A phenylalanine on one of the target's helices lies at the heart of this site, with acidic side chains around it and a tyrosine-bearing strand nearby. The target is a helix-turn-helix protein from Bacillaceae, possibly a single domain of it, and the binder is a nanobody. Nothing here is measured: every structure and every effect on binding is a prediction.

Target sequence: MKDVNVILINLDFLKAYLKDKDISQSQFADKVGVTQTTVNRIMNGKRNPGGKFIAGVLRSFNDLSFDEVFYYDKALSTE

Starting nanobody: QVQLVESGGGLVQAGGSLRLSCAASGSGVSNLSWGWYRQAPGKQRDFLAVISRRDRILYADSVKGRFTISRDNAKNTAYLQMNSLKVEDTAVYYCAATRGAYRPWAYWGQGTQVTVSS

The predicted pose of the binder on its target:
């Protein structure tokens, strides 16, 4: 198996951040430029963040840094 | 390689206070982000608080206003001041840390027991 780098979310941090700012998932989706369904799936661990999500978060929340919200991890490849 | 050691746990009456410490040792212990978690018997490990490398502080709702996270970079130590303790706060408390964007919590302590008696 090969290791591949993926970008994942520190969900504990992001959930706490949104709660601290009193931002709903709907409001978060609008600010980031993704659907509420996408946010829901990401927040429940059902989907990894894509480039649009990552860029949207960092552009829309310029007080956040990549290493606060996201991390690199290795995932096993089936190839 | 970083090792984390919690201390300060113990038995306390409801309404009381405790201060937990988490000392980091090893190479590369500067510039850490720190988190505190707890786990009661039969429950999942719960997020409590974070202090990021940029000094951003966030709390879980269950402890906001009662617990305070802080750190002393000169001592490579994070703290959790716990006030107004309730029986429901009884758990093993864990500190966690990371140096960067690899694994959100690369290092974990062994845990320290906090028991709140009524």
């Amino acid at each position: 198996m090969k290791d591949v780098n993926v970008i994942l979310i520190n969900l504990d941090f992001l959930k706490a951040y949104l709660k601290d700012k009193d931002i709903s998932q709907s409001q978060f989706a609008d600010k980031v430029g993704v659907t509420q369904t996408t946010v829901n799936r990401i927040m429940n661990g059902k989907r990894n963040p894509g480039g649009k999500f990552i860029a949207g978060v960092l552009r829309s929340f310029n007080d956040l840094s990549f290493d606060e919200v996201f991390y690199y991890d290795k995932a096993l490849s089936t190839e | 390689q970083v090792q984390l050691v919690e201390s300060g746990g113990g038995l306390v009456q409801a309404g009381g206070s405790l201060r937990l410490s988490c000392a980091a040792s090893g190479s590369g212990v500067s510039n850490l982000s720190w988190g505190w978690y707890r786990q009661a018997p039969g429950k999942q490990r719960d997020f409590l608080a974070v202090i990021s490398r940029r000094d951003r502080i966030l709390y879980a709702d269950s402890v906001k206003g009662r617990f305070t996270i802080s750190r002393d970079n000169a001592k490579n130590t994070a703290y959790l001041q716990m006030n107004s303790l309730k029986v429901e706060d009884t758990a093993v408390y864990y500190c966690a840390a990371t140096r960067g964007a690899y694994r959100p919590w690369a290092y974990w302590g062994q845990g320290t027991q906090v028991t709140v008696s009524s």

Numbering runs sequentially along each chain, not by an antibody scheme. At the start, the binder's CDR2 lies against target Phe13, Asp67 and Glu68, CDR3 meets the strand at target Tyr71 and Tyr72, and the framework reaches target Asp12, Ala16, Lys19 and Asp20. All substitutions are in the binder, and each variant is compared with the parent sequence, the best design up to that point.

## Variant 1: L58E+R103N

Binder Leu58 in CDR2 rests on target Phe13, Ala16, Tyr17 and Asp20, while Arg103 in CDR3 shares a backbone hydrogen bond with target Tyr72. Taken together, L58E+R103N appears to disfavor binding strongly, and no reliable complex emerges. A carboxylate on a largely nonpolar patch beside an aspartate is a plausible cause, though Asn103 may contribute.

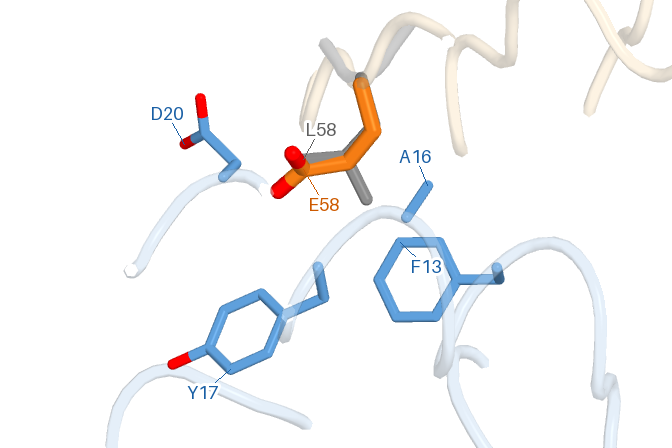
L58E beside target Phe13, Ala16, Tyr17 and Asp20, with the old side chain gray, the new one orange and target residues blue. Each close-up shows one of several predicted models, with close polar atoms joined by dashes; the text goes by what most predictions agree on, which may be fewer bonds.

## Variant 2: S52D+G100N

Binder Ser52 in CDR2 hydrogen-bonds to target Glu68, and Gly100 in CDR3 grazes target Asp67. With S52D+G100N, predicted binding worsens sharply, leaving the binder's placement uncertain. Aspartate probably trades a hydroxyl donor for repulsion from the glutamate.

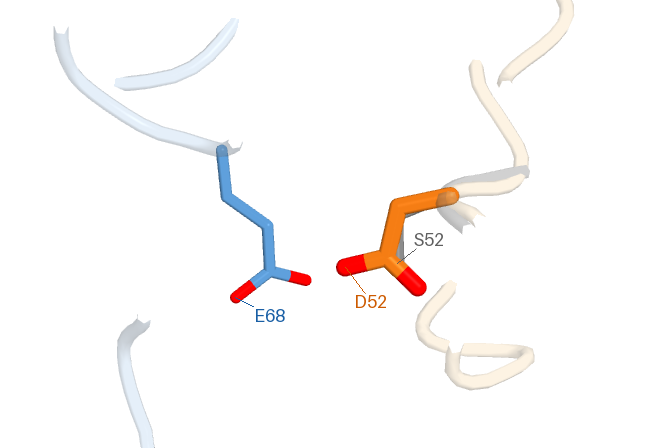
S52D near target Glu68, with the variant laid onto the earlier pose.

## Variant 3: S52T+A101Y

Binder Ser52 bonds to target Glu68, while Ala101 in CDR3 touches target Phe66, Asp67 and Tyr72 and pairs with the backbone of the last. Swap in S52T+A101Y and the result is a stronger predicted binder, which becomes the parent sequence.

Thr52 keeps the hydrogen bond and also reaches target Phe13, which binder Val50 no longer touches. Tyr101 retains alanine's partners, and binder Arg54 gains a salt bridge to target Asp67. Threonine's methyl group or the larger ring may improve the fit, but their contributions cannot be separated.

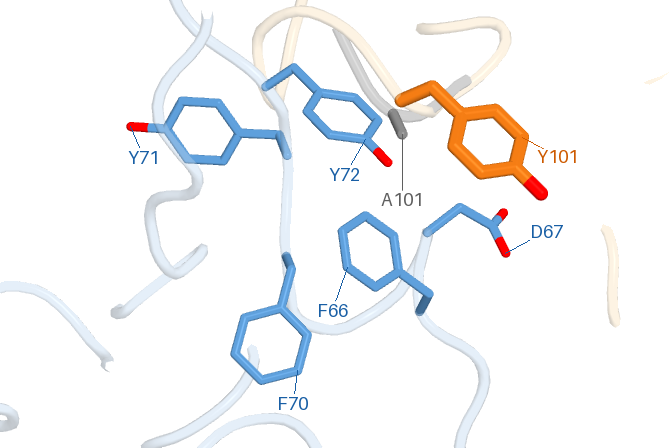
A101Y among target Phe66, Asp67, Phe70, Tyr71 and Tyr72.

## Variant 4: G28T+Y101T

Binder Gly28 in CDR1 has no lasting target contact, whereas Tyr101 lies against target Phe66, Asp67 and Tyr72. The computed verdict on G28T+Y101T is steady binding, and the parent sequence stays. Thr28 remains off the interface, and Thr101 keeps only the backbone bond to target Tyr72, suggesting that the ring is dispensable.

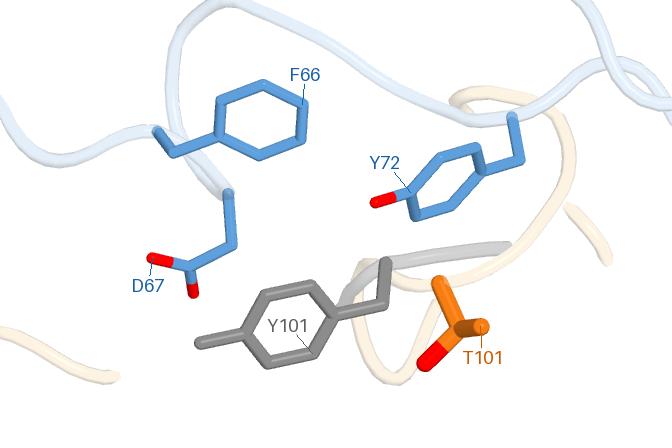
Y101T beside target Phe66, Asp67 and Tyr72.

## Variant 5: R56Q+Y101R

Binder Arg56 in CDR2 touches target Phe13, forms salt bridges with target Asp63 and Glu68, and bonds to the Asp63 backbone. Binder Tyr101 sits against target Phe66, Asp67 and Tyr72. For R56Q+Y101R, the model expects binding to hold, and neither substitution is kept.

Gln56 preserves the Phe13 contact and backbone bond, and Arg101 still pairs with target Tyr72. Binder Arg54 switches from target Asp67 to Glu68, perhaps offsetting the lost salt bridges.

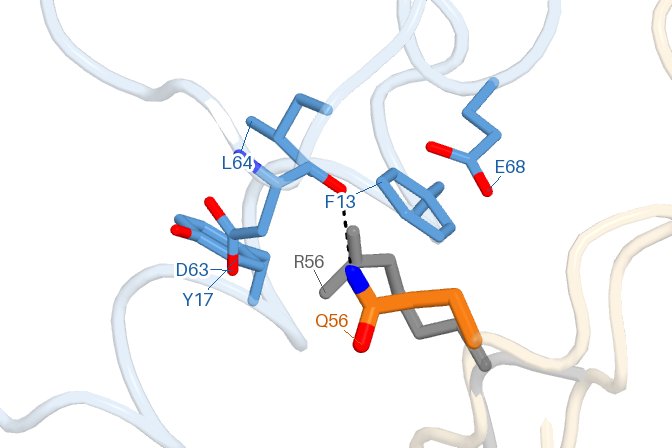
R56Q with target Phe13, Tyr17, Asp63, Leu64 and Glu68.

## Variant 6: R53I+Y101W

Binder Arg53 in CDR2 forms a salt bridge with target Asp67, which Tyr101 also touches. Against this target, R53I+Y101W is predicted to be unfavorable. Trp101 keeps tyrosine's contacts, but Ile53 only brushes Asp67. The missing charge pair is the likelier cause, despite a new one between binder Arg103 and target Asp73.

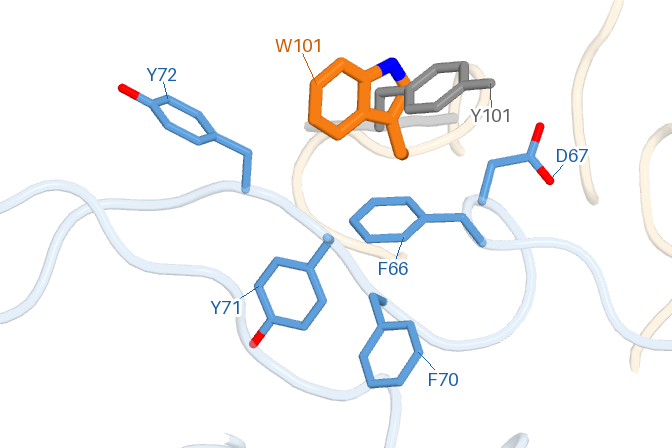
Y101W among target Phe66, Asp67, Phe70, Tyr71 and Tyr72.

## Variant 7: L58W+Y101D

Binder Leu58 covers the patch around target Ala16, and Tyr101 adjoins target Asp67 and Tyr72. In combination, L58W+Y101D appears to weaken binding greatly, and the model finds no dependable arrangement. Tryptophan may be too bulky for the helix face, while aspartate brings negative charge toward Asp67.

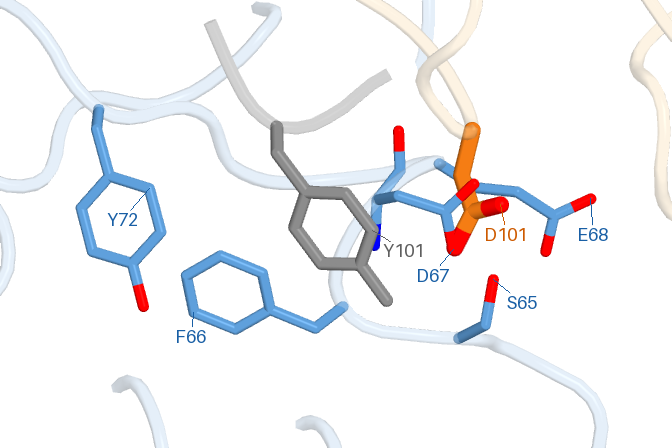
Y101D near target Phe66, Asp67, Glu68 and Tyr72, with the variant laid onto the earlier pose.

## Variant 8: L58H+Y59H

Binder Leu58 contacts target Phe13, Ala16, Tyr17 and Asp20, while its neighbor Tyr59 only skims Ala16. Under L58H+Y59H, modelled binding falls steeply, with no trustworthy complex. A polar, flat imidazole is probably a poor replacement for leucine here, although His59 could also disturb the binder locally.

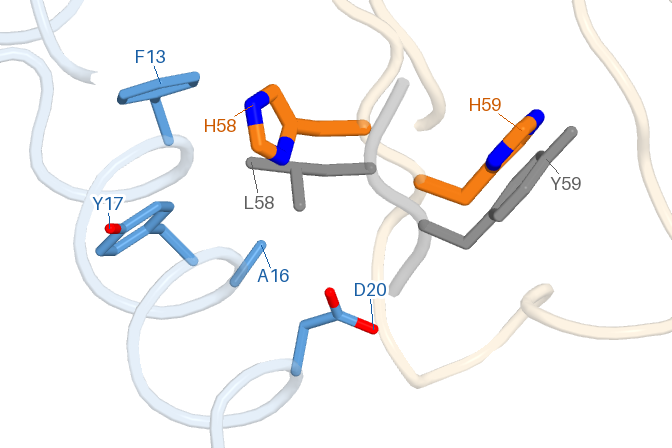
L58H+Y59H facing target Phe13, Ala16, Tyr17 and Asp20.

## Variant 9: N31D+P104Y

Binder Asn31 in CDR1 makes no persistent contact, and Pro104 in CDR3 rests on target Asn10 and Tyr71. Introduce N31D+P104Y and the binder is predicted to bind more strongly, so both substitutions enter the parent sequence.

Tyr104 keeps proline's partners, adds contact with target Glu68 and hydrogen-bonds to its backbone. Asp31 stays off the interface, so the tyrosine's reach and hydrogen bonding offer the likelier explanation.

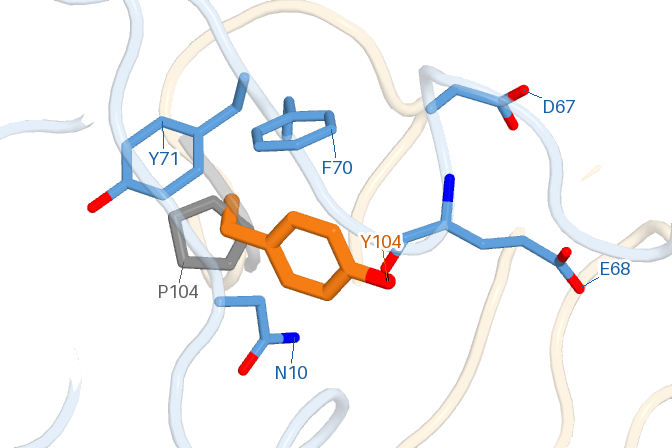
P104Y with target Asn10, Asp67, Glu68, Phe70 and Tyr71.

## Variant 10: Y102E+Y104P

Binder Tyr102 in CDR3 leans on target Tyr72, and Tyr104 spans target Asn10, Glu68 and Tyr71. The computed verdict on Y102E+Y104P is weaker binding. Pro104 gives up Glu68, Glu102 merely grazes target Tyr71, and binder Arg103 loses its backbone bond to Tyr72. The loop seems less securely anchored, despite some new packing elsewhere.

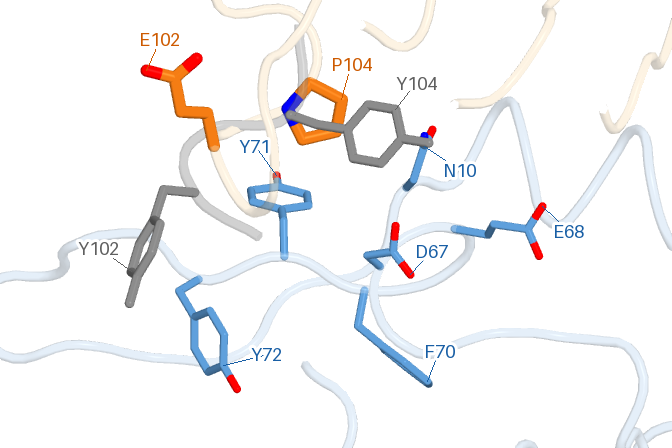
Y102E+Y104P near target Asn10, Glu68, Tyr71 and Tyr72.

## Variant 11: Y101N+Y104P

Binder Tyr101 touches target Phe66, Asp67 and Tyr72, while Tyr104 bonds to the backbone of target Glu68. For Y101N+Y104P, the model expects binding to fall. Asn101 retains only Tyr72, and Pro104 again leaves Glu68. Since position 101 has already tolerated losing its ring, and both returns to proline fare worse, the evidence points toward Tyr104.

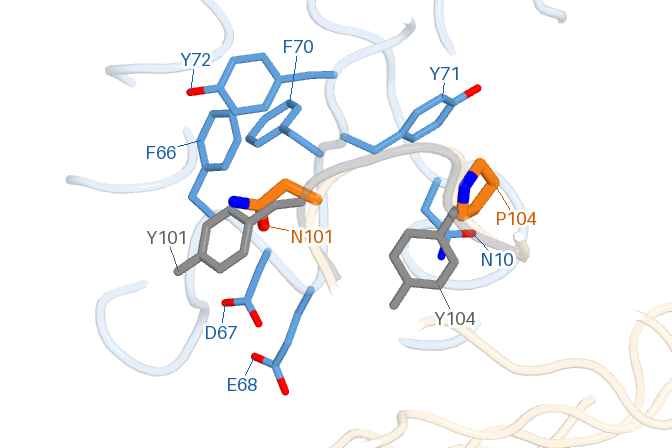
Y101N+Y104P near target Asn10, Phe66, Asp67, Glu68, Tyr71 and Tyr72.

## Variant 12: S30G+T98S

Neither binder Ser30 in CDR1 nor Thr98 in CDR3 is in regular contact with the target. S30G+T98S is predicted to be favorable, and both substitutions are carried forward. The new residues also stay off the interface, so contacts do not explain the gain; an effect on loop shape is possible.

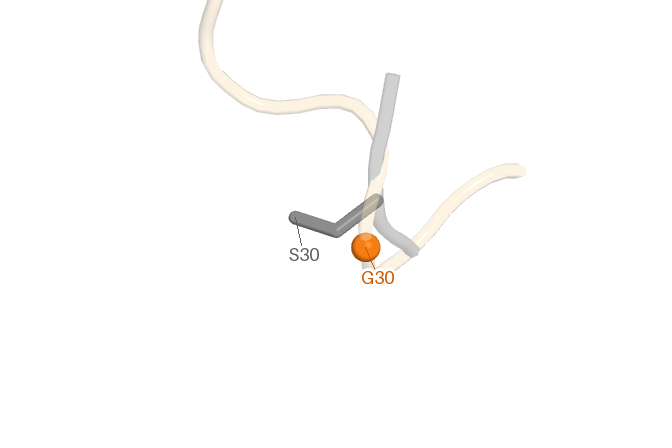
S30G, with no target residue close enough to be drawn.

## Variant 13: L58V+Y59G

Binder Leu58 extends from target Phe13 to Asp20, and Tyr59 lightly touches target Ala16. As a pair, L58V+Y59G appears to disfavor binding. Val58 keeps target Phe13, Ala16 and Tyr17 but falls short of Asp20, and binder Asp61 loses its salt bridge to target Lys19. A smaller aliphatic residue seems to preserve the docking with less coverage, while Gly59 may loosen the adjoining backbone.

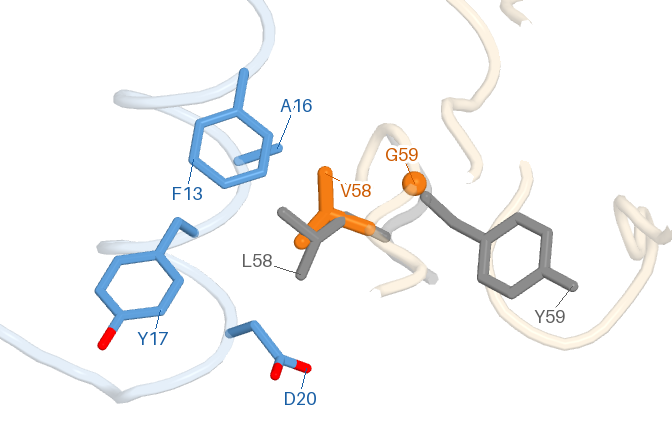
L58V+Y59G facing target Phe13, Ala16, Tyr17 and Asp20.

## Variant 14: T52Y+Y104N

Binder Thr52 and Tyr104 both hydrogen-bond to target Glu68, and Thr52 also touches target Phe13. With T52Y+Y104N, predicted binding worsens greatly, and no convincing complex forms. Tyrosine probably crowds the space threonine occupies, while asparagine may be too short to span from target Tyr71 to Glu68.

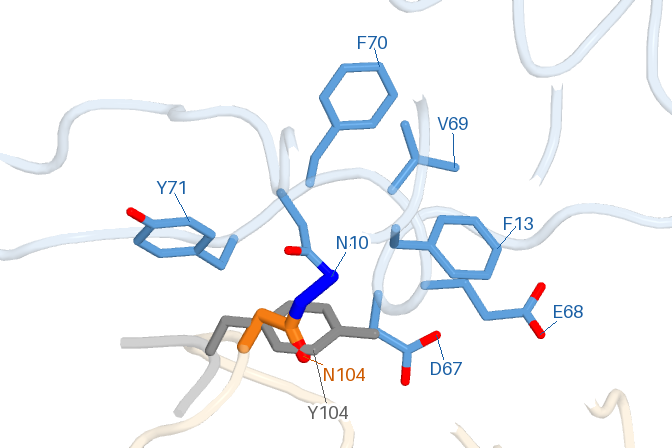
Y104N near target Asn10, Phe13, Glu68, Phe70 and Tyr71.

## Variant 15: R56W+Y59T

Binder Arg56 lies along target Phe13 and Tyr17 and pairs with target Asp63 and Glu68, while Tyr59 skims target Ala16. Swap in R56W+Y59T and the result is a far weaker predicted binder, without a settled position. Glutamine was tolerated at 56, so tryptophan's rigid bulk is a better suspect than lost charge alone, though Thr59 may share the blame.

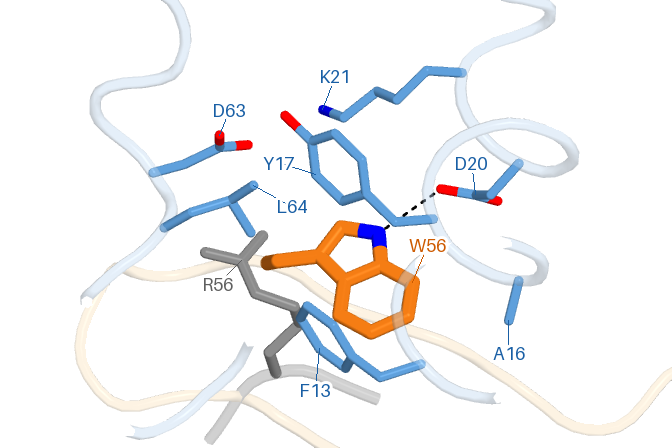
R56W near target Phe13, Tyr17, Asp20, Asp63 and Leu64.

## Variant 16: Y104W+W105I

Binder Tyr104 contacts target Asn10, Glu68 and Tyr71, and Trp105 just reaches Asn10. The computed verdict on Y104W+W105I is much weaker binding. Trp104 keeps only Tyr71, and Ile105 has no stable target contact. An aromatic ring alone seems insufficient at 104, although removing Trp105 could also reshape CDR3.

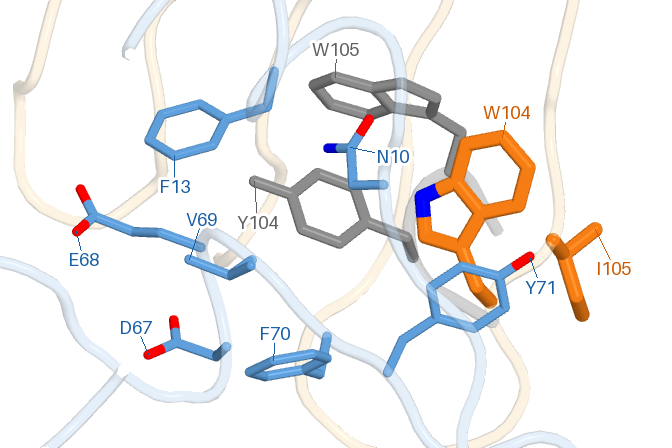
Y104W+W105I near target Asn10, Phe13, Glu68 and Tyr71.

## Variant 17: G100N+R103M

Binder Gly100 grazes target Asp67, and Arg103 pairs with the backbone of target Tyr72. For G100N+R103M, the model expects binding to drop.

Met103 moves to target Asn10, Phe13, Asp67 and Glu68, binder Tyr104 loses its hold on Glu68, and Asn100 brushes target Glu79. The loop appears to rearrange, with new contacts that fail to repay the old ones. Asn100 is compatible with a docked complex here, which hints that Asp52 drove the larger loss in variant 2.

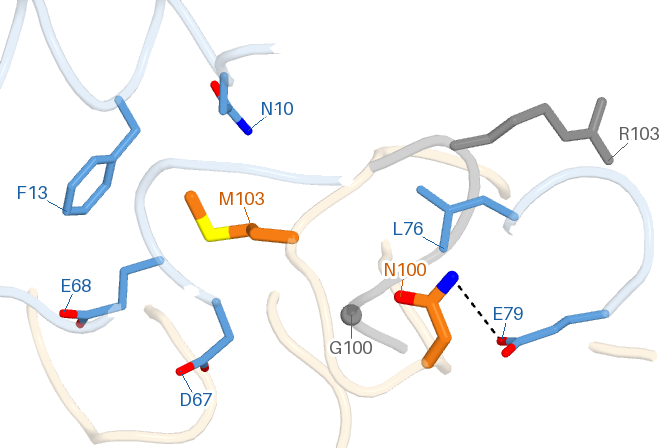
G100N+R103M near target Asn10, Phe13, Asp67, Glu68 and Glu79, with the old binder laid onto the new pose.

## Variant 18: R56F+R103P

Binder Arg56 links target Phe13, Tyr17, Asp63 and Glu68, and Arg103 bonds to the target Tyr72 backbone. R56F+R103P is predicted to be highly unfavorable, and the docking becomes uncertain. Phenylalanine cannot make the polar bonds of arginine or glutamine, and proline lacks a backbone NH and restricts the loop, so either could be responsible.

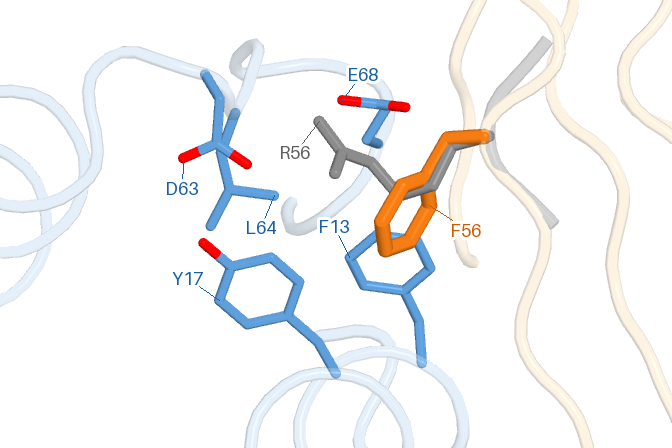
R56F near target Phe13, Tyr17, Asp63 and Glu68, with the variant laid onto the earlier pose.

## Variant 19: T52N+Y104M

Binder Thr52 touches target Phe13 and bonds to Glu68, while Tyr104 engages target Asn10, Glu68 and Tyr71. Together, T52N+Y104M appears to disfavor binding heavily. Asn52 makes only glancing contact with target Asp63 and Glu68, Met104 shifts to target Tyr72, and binder Arg56 and Tyr101 lose packing. Giving up both hydrogen bonds to Glu68 probably lets the interface slip.

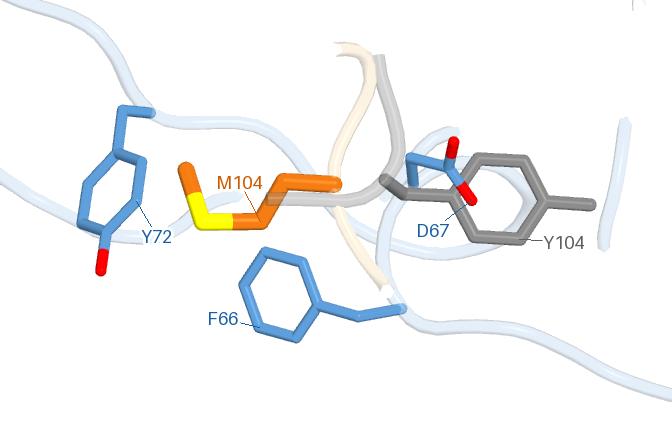
Y104M near target Phe66, Asp67 and Tyr72, with the old binder laid onto the new pose.

## The resulting design

The best design is variant 12, which carries S30G+N31D+S52T+T98S+A101Y+P104Y. It is predicted to bind far better than the starting nanobody, with a confidently modelled interface.

Final sequence: QVQLVESGGGLVQAGGSLRLSCAASGSGVGDLSWGWYRQAPGKQRDFLAVITRRDRILYADSVKGRFTISRDNAKNTAYLQMNSLKVEDTAVYYCAASRGYYRYWAYWGQGTQVTVSS

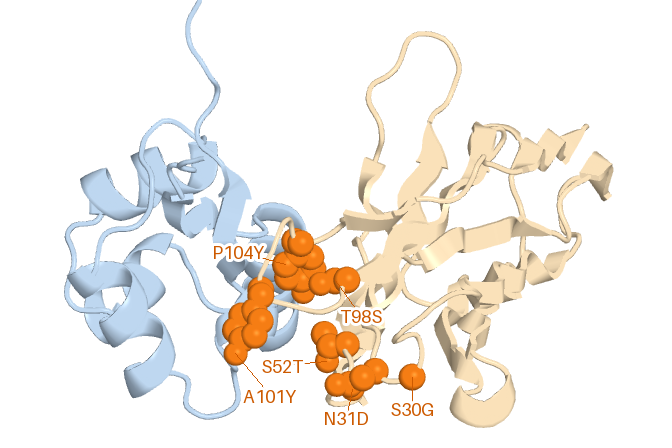
The final complex, with the target pale blue, the binder pale orange and side chains that differ from the start shown as orange spheres.

## What this target wants

The predictions favor a binder that holds target Glu68 from several sides and covers the helix face around target Phe13. That means a small hydroxyl residue at binder position 52, threonine in the best design, and tyrosine at 104 to reach the Glu68 backbone. Leucine suits position 58. Position 56 accepts a flexible hydrogen-bond donor, arginine or glutamine, and Arg53 supplies a positive partner for target Asp67.

Along the strand, the models favor keeping the backbone bonds from binder positions 101 and 103 to target Tyr72, with Tyr102 packed alongside. The side chain at 101 is fairly permissive, accepting tyrosine, threonine or arginine. Framework Tyr37 and Phe47 meet target Asp12, while binder Asp61 and Lys64 pair with target Lys19 and Asp20; none of these four was varied.

The predictions argue against acidic residues at 52, 58 or 101, bulky rings at 52, 56 or 58, and replacing Arg103 or Tyr104. Because every variant changes two residues, these preferences for individual positions remain inferences.